# Reading an antibody interface on a Nudix hydrolase domain protein

The target is a Nudix hydrolase domain-containing protein from Actinomycetes, possibly just one domain of it: MEPVLEFTDYDTRLGAYAVVVRDGHVLLALWDEPEVPILMWSLPGGGVELDETPAEGAIREVREETGYDVELTGLLGVETFVMAPEKRFERVGDRPQKNVQVVYEATVTGGELTHELGGSTSEARWIPLAEVPALDRIGLIRKFIG

The starting binder is an antibody Fv, numbered sequentially along each chain: VH: EVQLQQSGPELVKPGASVKMSCKASGYTFTDFAMHWVKQKPGQGLEWIGYIDTDDDDTKYNEKFKGKATLTSDKSSSTAYMELSSLTSEDSAVYYCARGSAFGYWGQGTLVTVSA VL: DIVMTQSPATLSVTPGDRVSLSCRASQSVGFFLHWYRQKSHESPRLLIKYATRLNSGIPSRFSGSGSGSDFTLSINSVEPEDVGVYYCQNSLGQSNTFGSGTKLEIK

The predicted pose of the binder on its target:
Amino acid sequence: MEPVLEFTDYDTRLGAYAVVVRDGHVLLALWDEPEVPILMWSLPGGGVELDETPAEGAIREVREETGYDVELTGLLGVETFVMAPEKRFERVGDRPQKNVQVVYEATVTGGELTHELGGSTSEARWIPLAEVPALDRIGLIRKFIG
Amino acid sequence: EVQLQQSGPELVKPGASVKMSCKASGYTFTDFAMHWVKQKPGQGLEWIGYIDTDDDDTKYNEKFKGKATLTSDKSSSTAYMELSSLTSEDSAVYYCARGSAFGYWGQGTLVTVSA
Amino acid sequence: DIVMTQSPATLSVTPGDRVSLSCRASQSVGFFLHWYRQKSHESPRLLIKYATRLNSGIPSRFSGSGSGSDFTLSINSVEPEDVGVYYCQNSLGQSNTFGSGTKLEIK
């Protein structure tokens, strides 16, 4: 008999992300993890903090990861996926995690692209939209961009 | 740990076909395209094509269209390449490699075409 | 097709030498350029990804530079284990092509 999990039997992570398109290019961030076998493109974004809205989180994460200030121009959608316990970092718990991903459309209002030193999660670039299908990329990019 | 385990060597006659496999483990199979690369003895590397393991879309080097056919099976995390109408020019080691920056390679499958 | 041209074809060096290997693309590939080393009887090994990023587990004596159509792989102090053939590879669009390779030998 397989148990049905209640809301209190799993963790939830809320993330907020931005799709920024300009001059036929999309703003992406490289996810390059030295400790795990991940090398793929992601959207600027990340975990929403307790004291902010998803919109505020998306704007903050874009600034932190890319150097740009953005204005959100729409909600593109909300996606979910479940991370099995064995795929989580052990110190966060031994329960499944439901990831809730809020995806916004945004435009640049200020700042400039920062070229962070090479690292696991921090290189942002403008990628031609035509090249996106050839990238190793997260599911959110496949869903909302191509 | 990521591993790409390729099928064993093949000795085949001209005109025949051969189908080889590349079994992936240690990662989510559908997250990365699988590429195939040819290397003739003592020669360089030649890209054949890739398969998007999520939607089975394929792209081929024009030189290999009609020669190579790429497929995959999500349920077994295995990519396949079939080579048809074999000639001596097809004698080579064939590698599978994961992703567009080929961070992980299989050990290679030797194909020898001999009368 | 994008043609990747590597030079020199062969480089004979003494351990401790600083060396540079060149890779040129026939048209711009942006930063979609990767470097591999293949030792005798082995699969290629990724050294540098996206022109300048050192792959995990690769010694810091290796570095990559360039963008667009001109790229360089540098080894700041060659060691005997660095013998092999070095390939550059573009990953732009549907044109995934390798250079012809540079063979690195120890004198």

Every structure and every effect on binding here comes from computation, with no experiment behind it. Binder residues are marked heavy-chain or light-chain, and unmarked ones belong to the target.

The site spans strands, loops and helices. Strand residues L30, L39, M40, W41 and I127 offer nonpolar surface, with charged D32, E123 and R125 alongside. Loops supply P34, P37, L135 and D136, and helices add E131 and R142. At the start, the heavy chain reaches P37, M40, D136 and R142, while the light chain covers the region around W41 and extends to E131. Each mutant is compared with the parent sequence, meaning the best design so far.

## 1. Heavy-chain 54, light-chain 31 and 50

What would you expect from heavy-chain D54→Q + light-chain F31→W + light-chain Y50→M? Expect much weaker predicted binding, so the parent sequence stays.

In CDR-H2, heavy-chain Q54 still hydrogen-bonds to R142 but lacks the charge for aspartate's salt bridge. In CDR-L1, light-chain F31 lay against W41, R125 and I127, whereas tryptophan keeps only R125, leaving light-chain F32 to pick up W41. In CDR-L2, light-chain M50 preserves the contacts with L30, L39 and W41 but loses tyrosine's hydrogen bond to W41. Any of these losses could contribute.

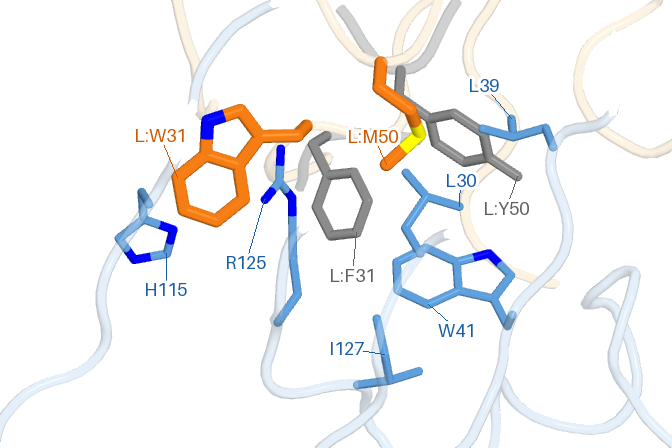
Light-chain Y50→M + F31→W near L30, L39, W41, R125 and I127, with old side chains gray, new ones orange and target residues blue. These views use one predicted model apiece and draw its polar contacts as dashes; only those that persist from model to model count as bonds in the text.

## 2. Heavy-chain 26, 99 and 104

What does heavy-chain G26→R + G99→P + Y104→M do to affinity? It lowers the predicted affinity sharply, and the mutations are dropped.

The mutant cannot be placed reliably, so we reason from the old contacts. Heavy-chain Y104 rested against P37, a favorable pairing of aromatic ring and proline. Heavy-chain G26 only grazed P37, and heavy-chain G99 only grazed D136, but glycine may matter for the room and backbone freedom it allows.

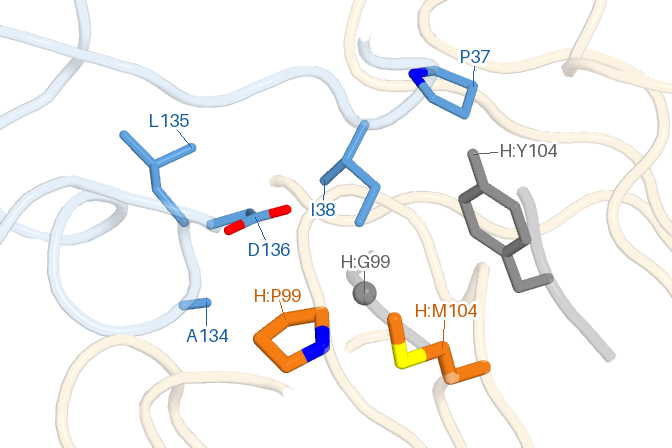
Heavy-chain G99→P + Y104→M, with P37, I38, L135 and D136.

## 3. Heavy-chain 50 and 52, light-chain 31 and 56

Should we worry about heavy-chain Y50→W + D52→K together with light-chain F31→M + S56→I? Yes, binding is predicted to worsen greatly, and we keep the parent sequence.

No dependable model of the complex emerges. Heavy-chain D52 formed a salt bridge with R142, which lysine would be expected to repel. Light-chain S56 hydrogen-bonded to the backbone of P34, something isoleucine's side chain cannot do. The mutant also enlarges a ring at the fringe of P133 and A134 and removes the one beside W41, so the cause remains open.

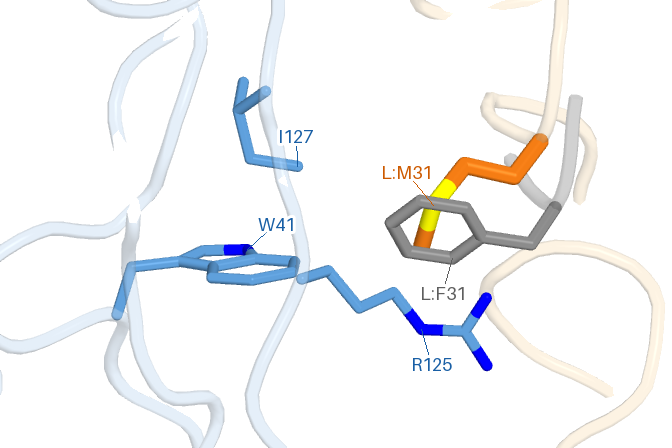
Light-chain F31→M, with W41, R125 and I127.

## 4. Heavy-chain 31, 52 and 99, light-chain 31

Does heavy-chain D31→S + D52→E + G99→H with light-chain F31→E gain or lose affinity? It is predicted to lose a great deal and is set aside.

Again the binding geometry is uncertain. Heavy-chain D31 had only a glancing contact with M40. Heavy-chain E52 keeps its charge, though its extra length may not suit R142, and heavy-chain H99 adds bulk near D136. Light-chain E31 might pair with R125, but it would bring a charge to the nonpolar W41 and I127.

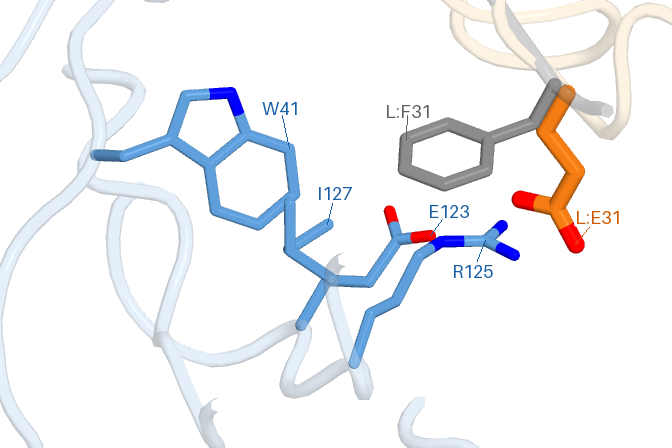
Light-chain F31→E, laid onto the earlier design's pose, with W41, E123, R125 and I127.

## 5. Heavy-chain 100, light-chain 31, 56 and 92

Would heavy-chain S100→K with light-chain F31→K + S56→L + L92→M make a better or a worse binder? A far worse one by prediction, so nothing carries forward.

In CDR-H3, heavy-chain S100 held D136 through both backbone and side chain. Lysine sounds attractive opposite an aspartate, yet may be too long for such a close fit. Light-chain K31 would bring like charge toward R125, light-chain L56 has no hydroxyl for the P34 backbone, and light-chain M92 alters a contact with E131. Without a trustworthy structure, these remain possibilities.

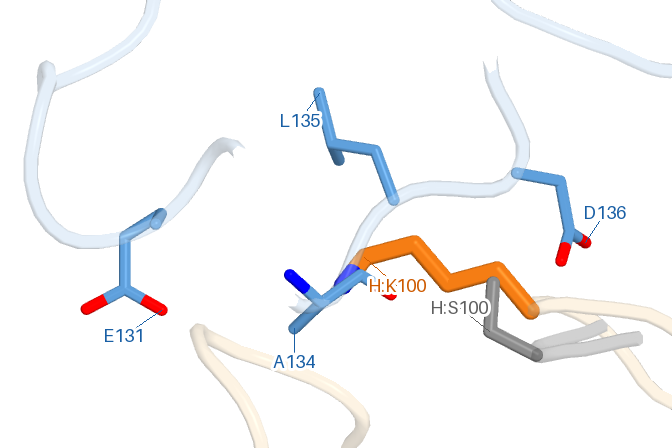
Heavy-chain S100→K, laid onto the earlier design's pose, with E131, A134, L135 and D136.

## 6. Heavy-chain 32

Is the binder improved by heavy-chain F32→Y? It appears so: predicted binding strengthens, and this mutant becomes the parent sequence.

The CDR-H1 phenylalanine sat against M40 and D136. Tyrosine keeps both contacts, adds L39 and hydrogen-bonds to the L39 backbone. Elsewhere, light-chain F32 gains E131 and light-chain Y50 lets go of L39. Here a single mutation earns the credit, probably because its hydroxyl finds a backbone partner while the ring keeps its place.

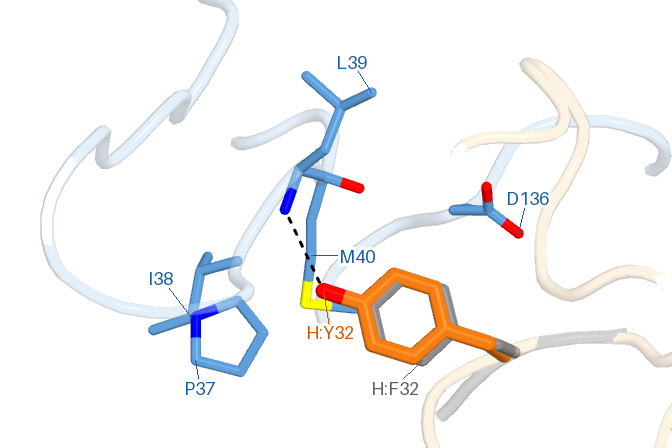
Heavy-chain F32→Y, with P37, I38, L39, M40 and D136.

## 7. Heavy-chain 32, light-chain 31 and 32

What should we expect from heavy-chain Y32→V with light-chain F31→E + F32→N? Much weaker binding is predicted, and the parent sequence stands.

Three aromatic rings disappear together, and the mutant has no reliable docked position. Heavy-chain V32 has no hydroxyl for the L39 backbone. The two light-chain rings covered W41, R125, I127, E131 and L135, a surface that smaller polar groups would probably cover poorly.

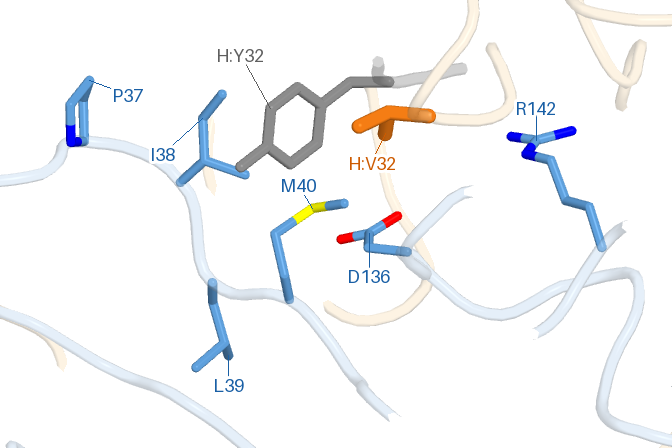
Heavy-chain Y32→V, with L39, M40, D136 and neighboring residues.

## 8. Heavy-chain 31, 53 and 103, light-chain 93

What does heavy-chain D31→M + T53→I + G103→Q with light-chain G93→A do to affinity? It raises the predicted affinity, giving us a new parent sequence.

Heavy-chain M31 settles against M40, which aspartate only brushed. Heavy-chain Q103 reaches L39, where glycine made no lasting contact. Heavy-chain position 53 has no persistent partner before or after, and light-chain A93 retains the backbone hydrogen bond to E131. Meanwhile, heavy-chain R98 and Y104 lose P37, and light-chain F32 loses E131. The added contacts may outweigh these losses, but no single mutation can claim the gain.

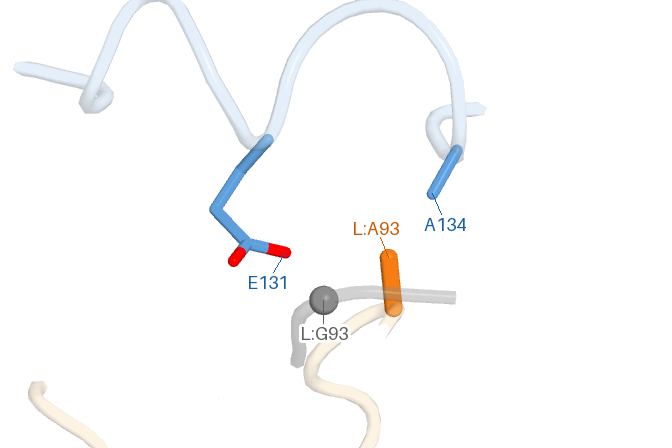
Light-chain G93→A, with E131 and A134.

## 9. Heavy-chain 99, light-chain 92 and 93

Is there reason to worry about heavy-chain G99→R with light-chain L92→F + A93→Q? Yes, predicted binding falls steeply, and we discard the mutant.

All three residues grow. Heavy-chain G99 lay just within reach of D136, while in CDR-L3, light-chain L92 leaned on E131 and light-chain A93 bonded to it through the backbone. Crowding could outweigh any attraction between arginine and D136, though the complex is too uncertain to show it.

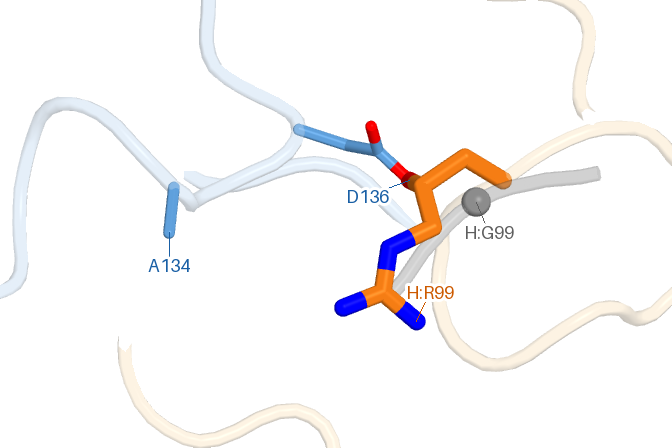
Heavy-chain G99→R, with A134 and D136.

## 10. Heavy-chain 31

Does restoring aspartate with heavy-chain M31→D gain or lose affinity? Neither, by prediction, so the parent sequence keeps its methionine.

Aspartate now contacts M40 just as methionine does. Heavy-chain R98 and Y104 recover P37, while light-chain S56 loses a contact with P34. Methionine therefore seems unnecessary for the gain in mutant 8.

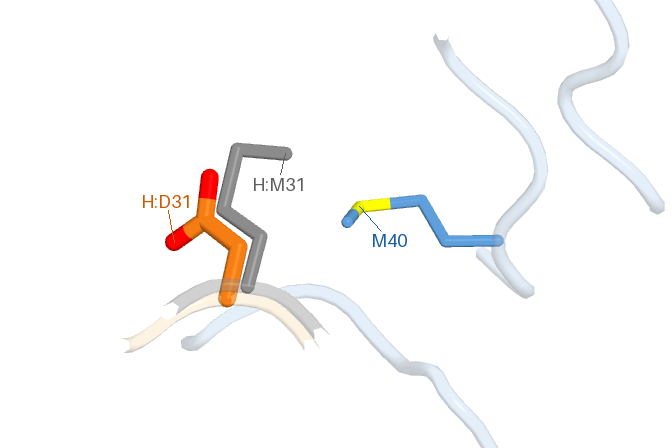
Heavy-chain M31→D, with M40.

## 11. Heavy-chain 31 and 102, light-chain 92

Does heavy-chain M31→D + F102→M with light-chain L92→T give a better or a worse binder? A better one, as modelled, and all three mutations enter the parent sequence.

Heavy-chain D31 keeps M40, and heavy-chain position 102 makes no sustained target contact with either residue. Light-chain T92 still meets E131, where a small polar side chain may suit better than leucine. Heavy-chain R98 and Y104 regain P37, and light-chain F32 regains E131. Since heavy-chain M31→D alone also restored P37 without a predicted gain, the benefit probably involves one or both of the other mutations.

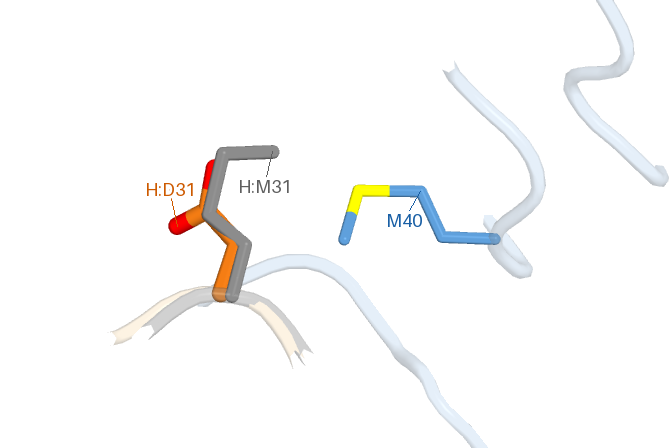
Heavy-chain M31→D, with M40.

## 12. Light-chain 31

Is the binder improved by light-chain F31→I? Apparently not: predicted binding is about the same, and phenylalanine stays.

Isoleucine holds W41 and R125 but gives up I127, while light-chain Y50 regains L39. Neither an aromatic ring here nor its reach to I127 seems essential.

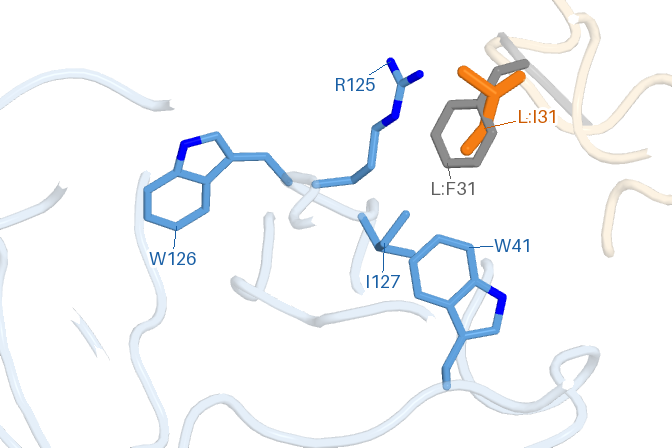
Light-chain F31→I, with W41, R125, W126 and I127.

## 13. Light-chain 31

What would you expect from light-chain F31→M? Expect roughly unchanged predicted binding, leaving the parent sequence as it is.

Methionine likewise keeps W41 and R125 and loses I127, suggesting that a medium-sized nonpolar side chain is enough. It also suggests that the other mutations caused the drop in mutant 3, although the parent sequence has changed since then.

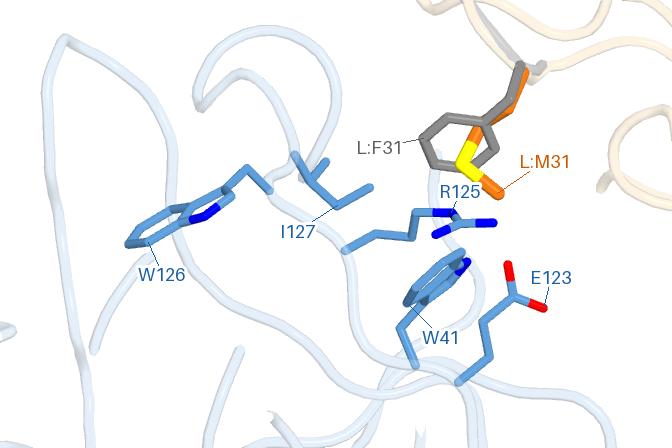
Light-chain F31→M, with W41, E123, R125, W126 and I127.

## 14. Heavy-chain 52, 99 and 100, light-chain 31

What does heavy-chain D52→L + G99→T + S100→H with light-chain F31→V do to affinity? It greatly lowers the predicted affinity, and the mutant is not kept.

New contacts do form. Heavy-chain T99 hydrogen-bonds to D136, and heavy-chain H100 to the backbones of L39 and M40. But serine's two bonds to D136 vanish, heavy-chain L52 forfeits the R142 salt bridge, and light-chain V31 retains only R125. Heavy-chain D31 also slips off M40, and heavy-chain D54 fits less closely against R142. The new bonds apparently cannot repay those losses.

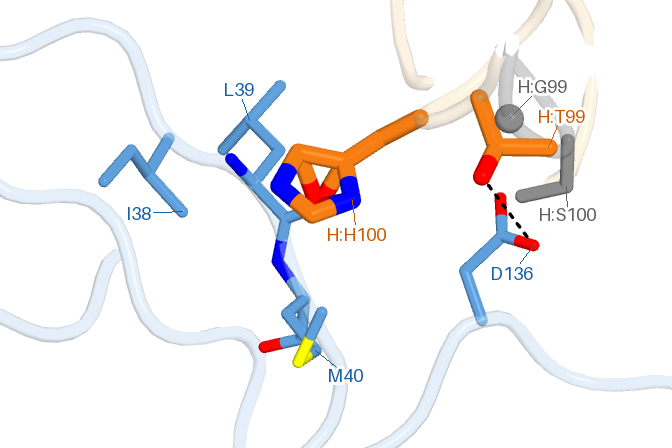
Heavy-chain S100→H + G99→T, with the old binder laid onto the new pose, beside I38, L39, M40 and D136.

## What does this target want?

The best design overall is mutant 11: VH: EVQLQQSGPELVKPGASVKMSCKASGYTFTDYAMHWVKQKPGQGLEWIGYIDIDDDDTKYNEKFKGKATLTSDKSSSTAYMELSSLTSEDSAVYYCARGSAMQYWGQGTLVTVSA VL: DIVMTQSPATLSVTPGDRVSLSCRASQSVGFFLHWYRQKSHESPRLLIKYATRLNSGIPSRFSGSGSGSDFTLSINSVEPEDVGVYYCQNSTAQSNTFGSGTKLEIK

It carries heavy-chain F32→Y + T53→I + F102→M + G103→Q and light-chain L92→T + G93→A. Its interface is modelled with confidence, and its predicted binding is far better than at the start.

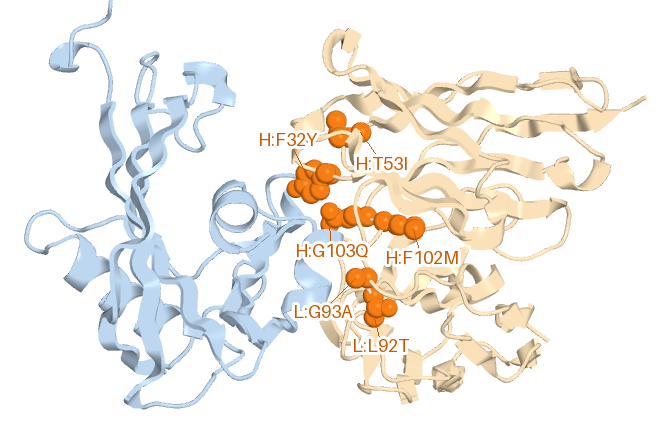
The final complex, with the target pale blue, the binder pale orange and side chains that differ from the start as orange spheres.

In the heavy chain, the predictions most clearly favor Y32, whose ring meets M40 and whose hydroxyl reaches the L39 backbone. They also favor keeping D52 and D54 opposite R142, small G99 and S100 beside D136, and R98 and Y104 at P37, with Q103 against L39. Position 31 accepts aspartate or methionine.

In the light chain, they favor phenylalanine, isoleucine or methionine at 31 to cover W41 and R125. The preferred design also has F32 over I127 and L135, Y50 hydrogen-bonded to W41, K49 and R53 paired with D32, R53 also paired with E123, and compact T92 and A93 at E131.

The predictions argue against disturbing the aspartates at R142, enlarging heavy-chain 99 or 100, and placing a charge at light-chain 31 or losing its contact with W41. These cautions come from mutants with several mutations at once, so each is less certain than the preference for heavy-chain Y32.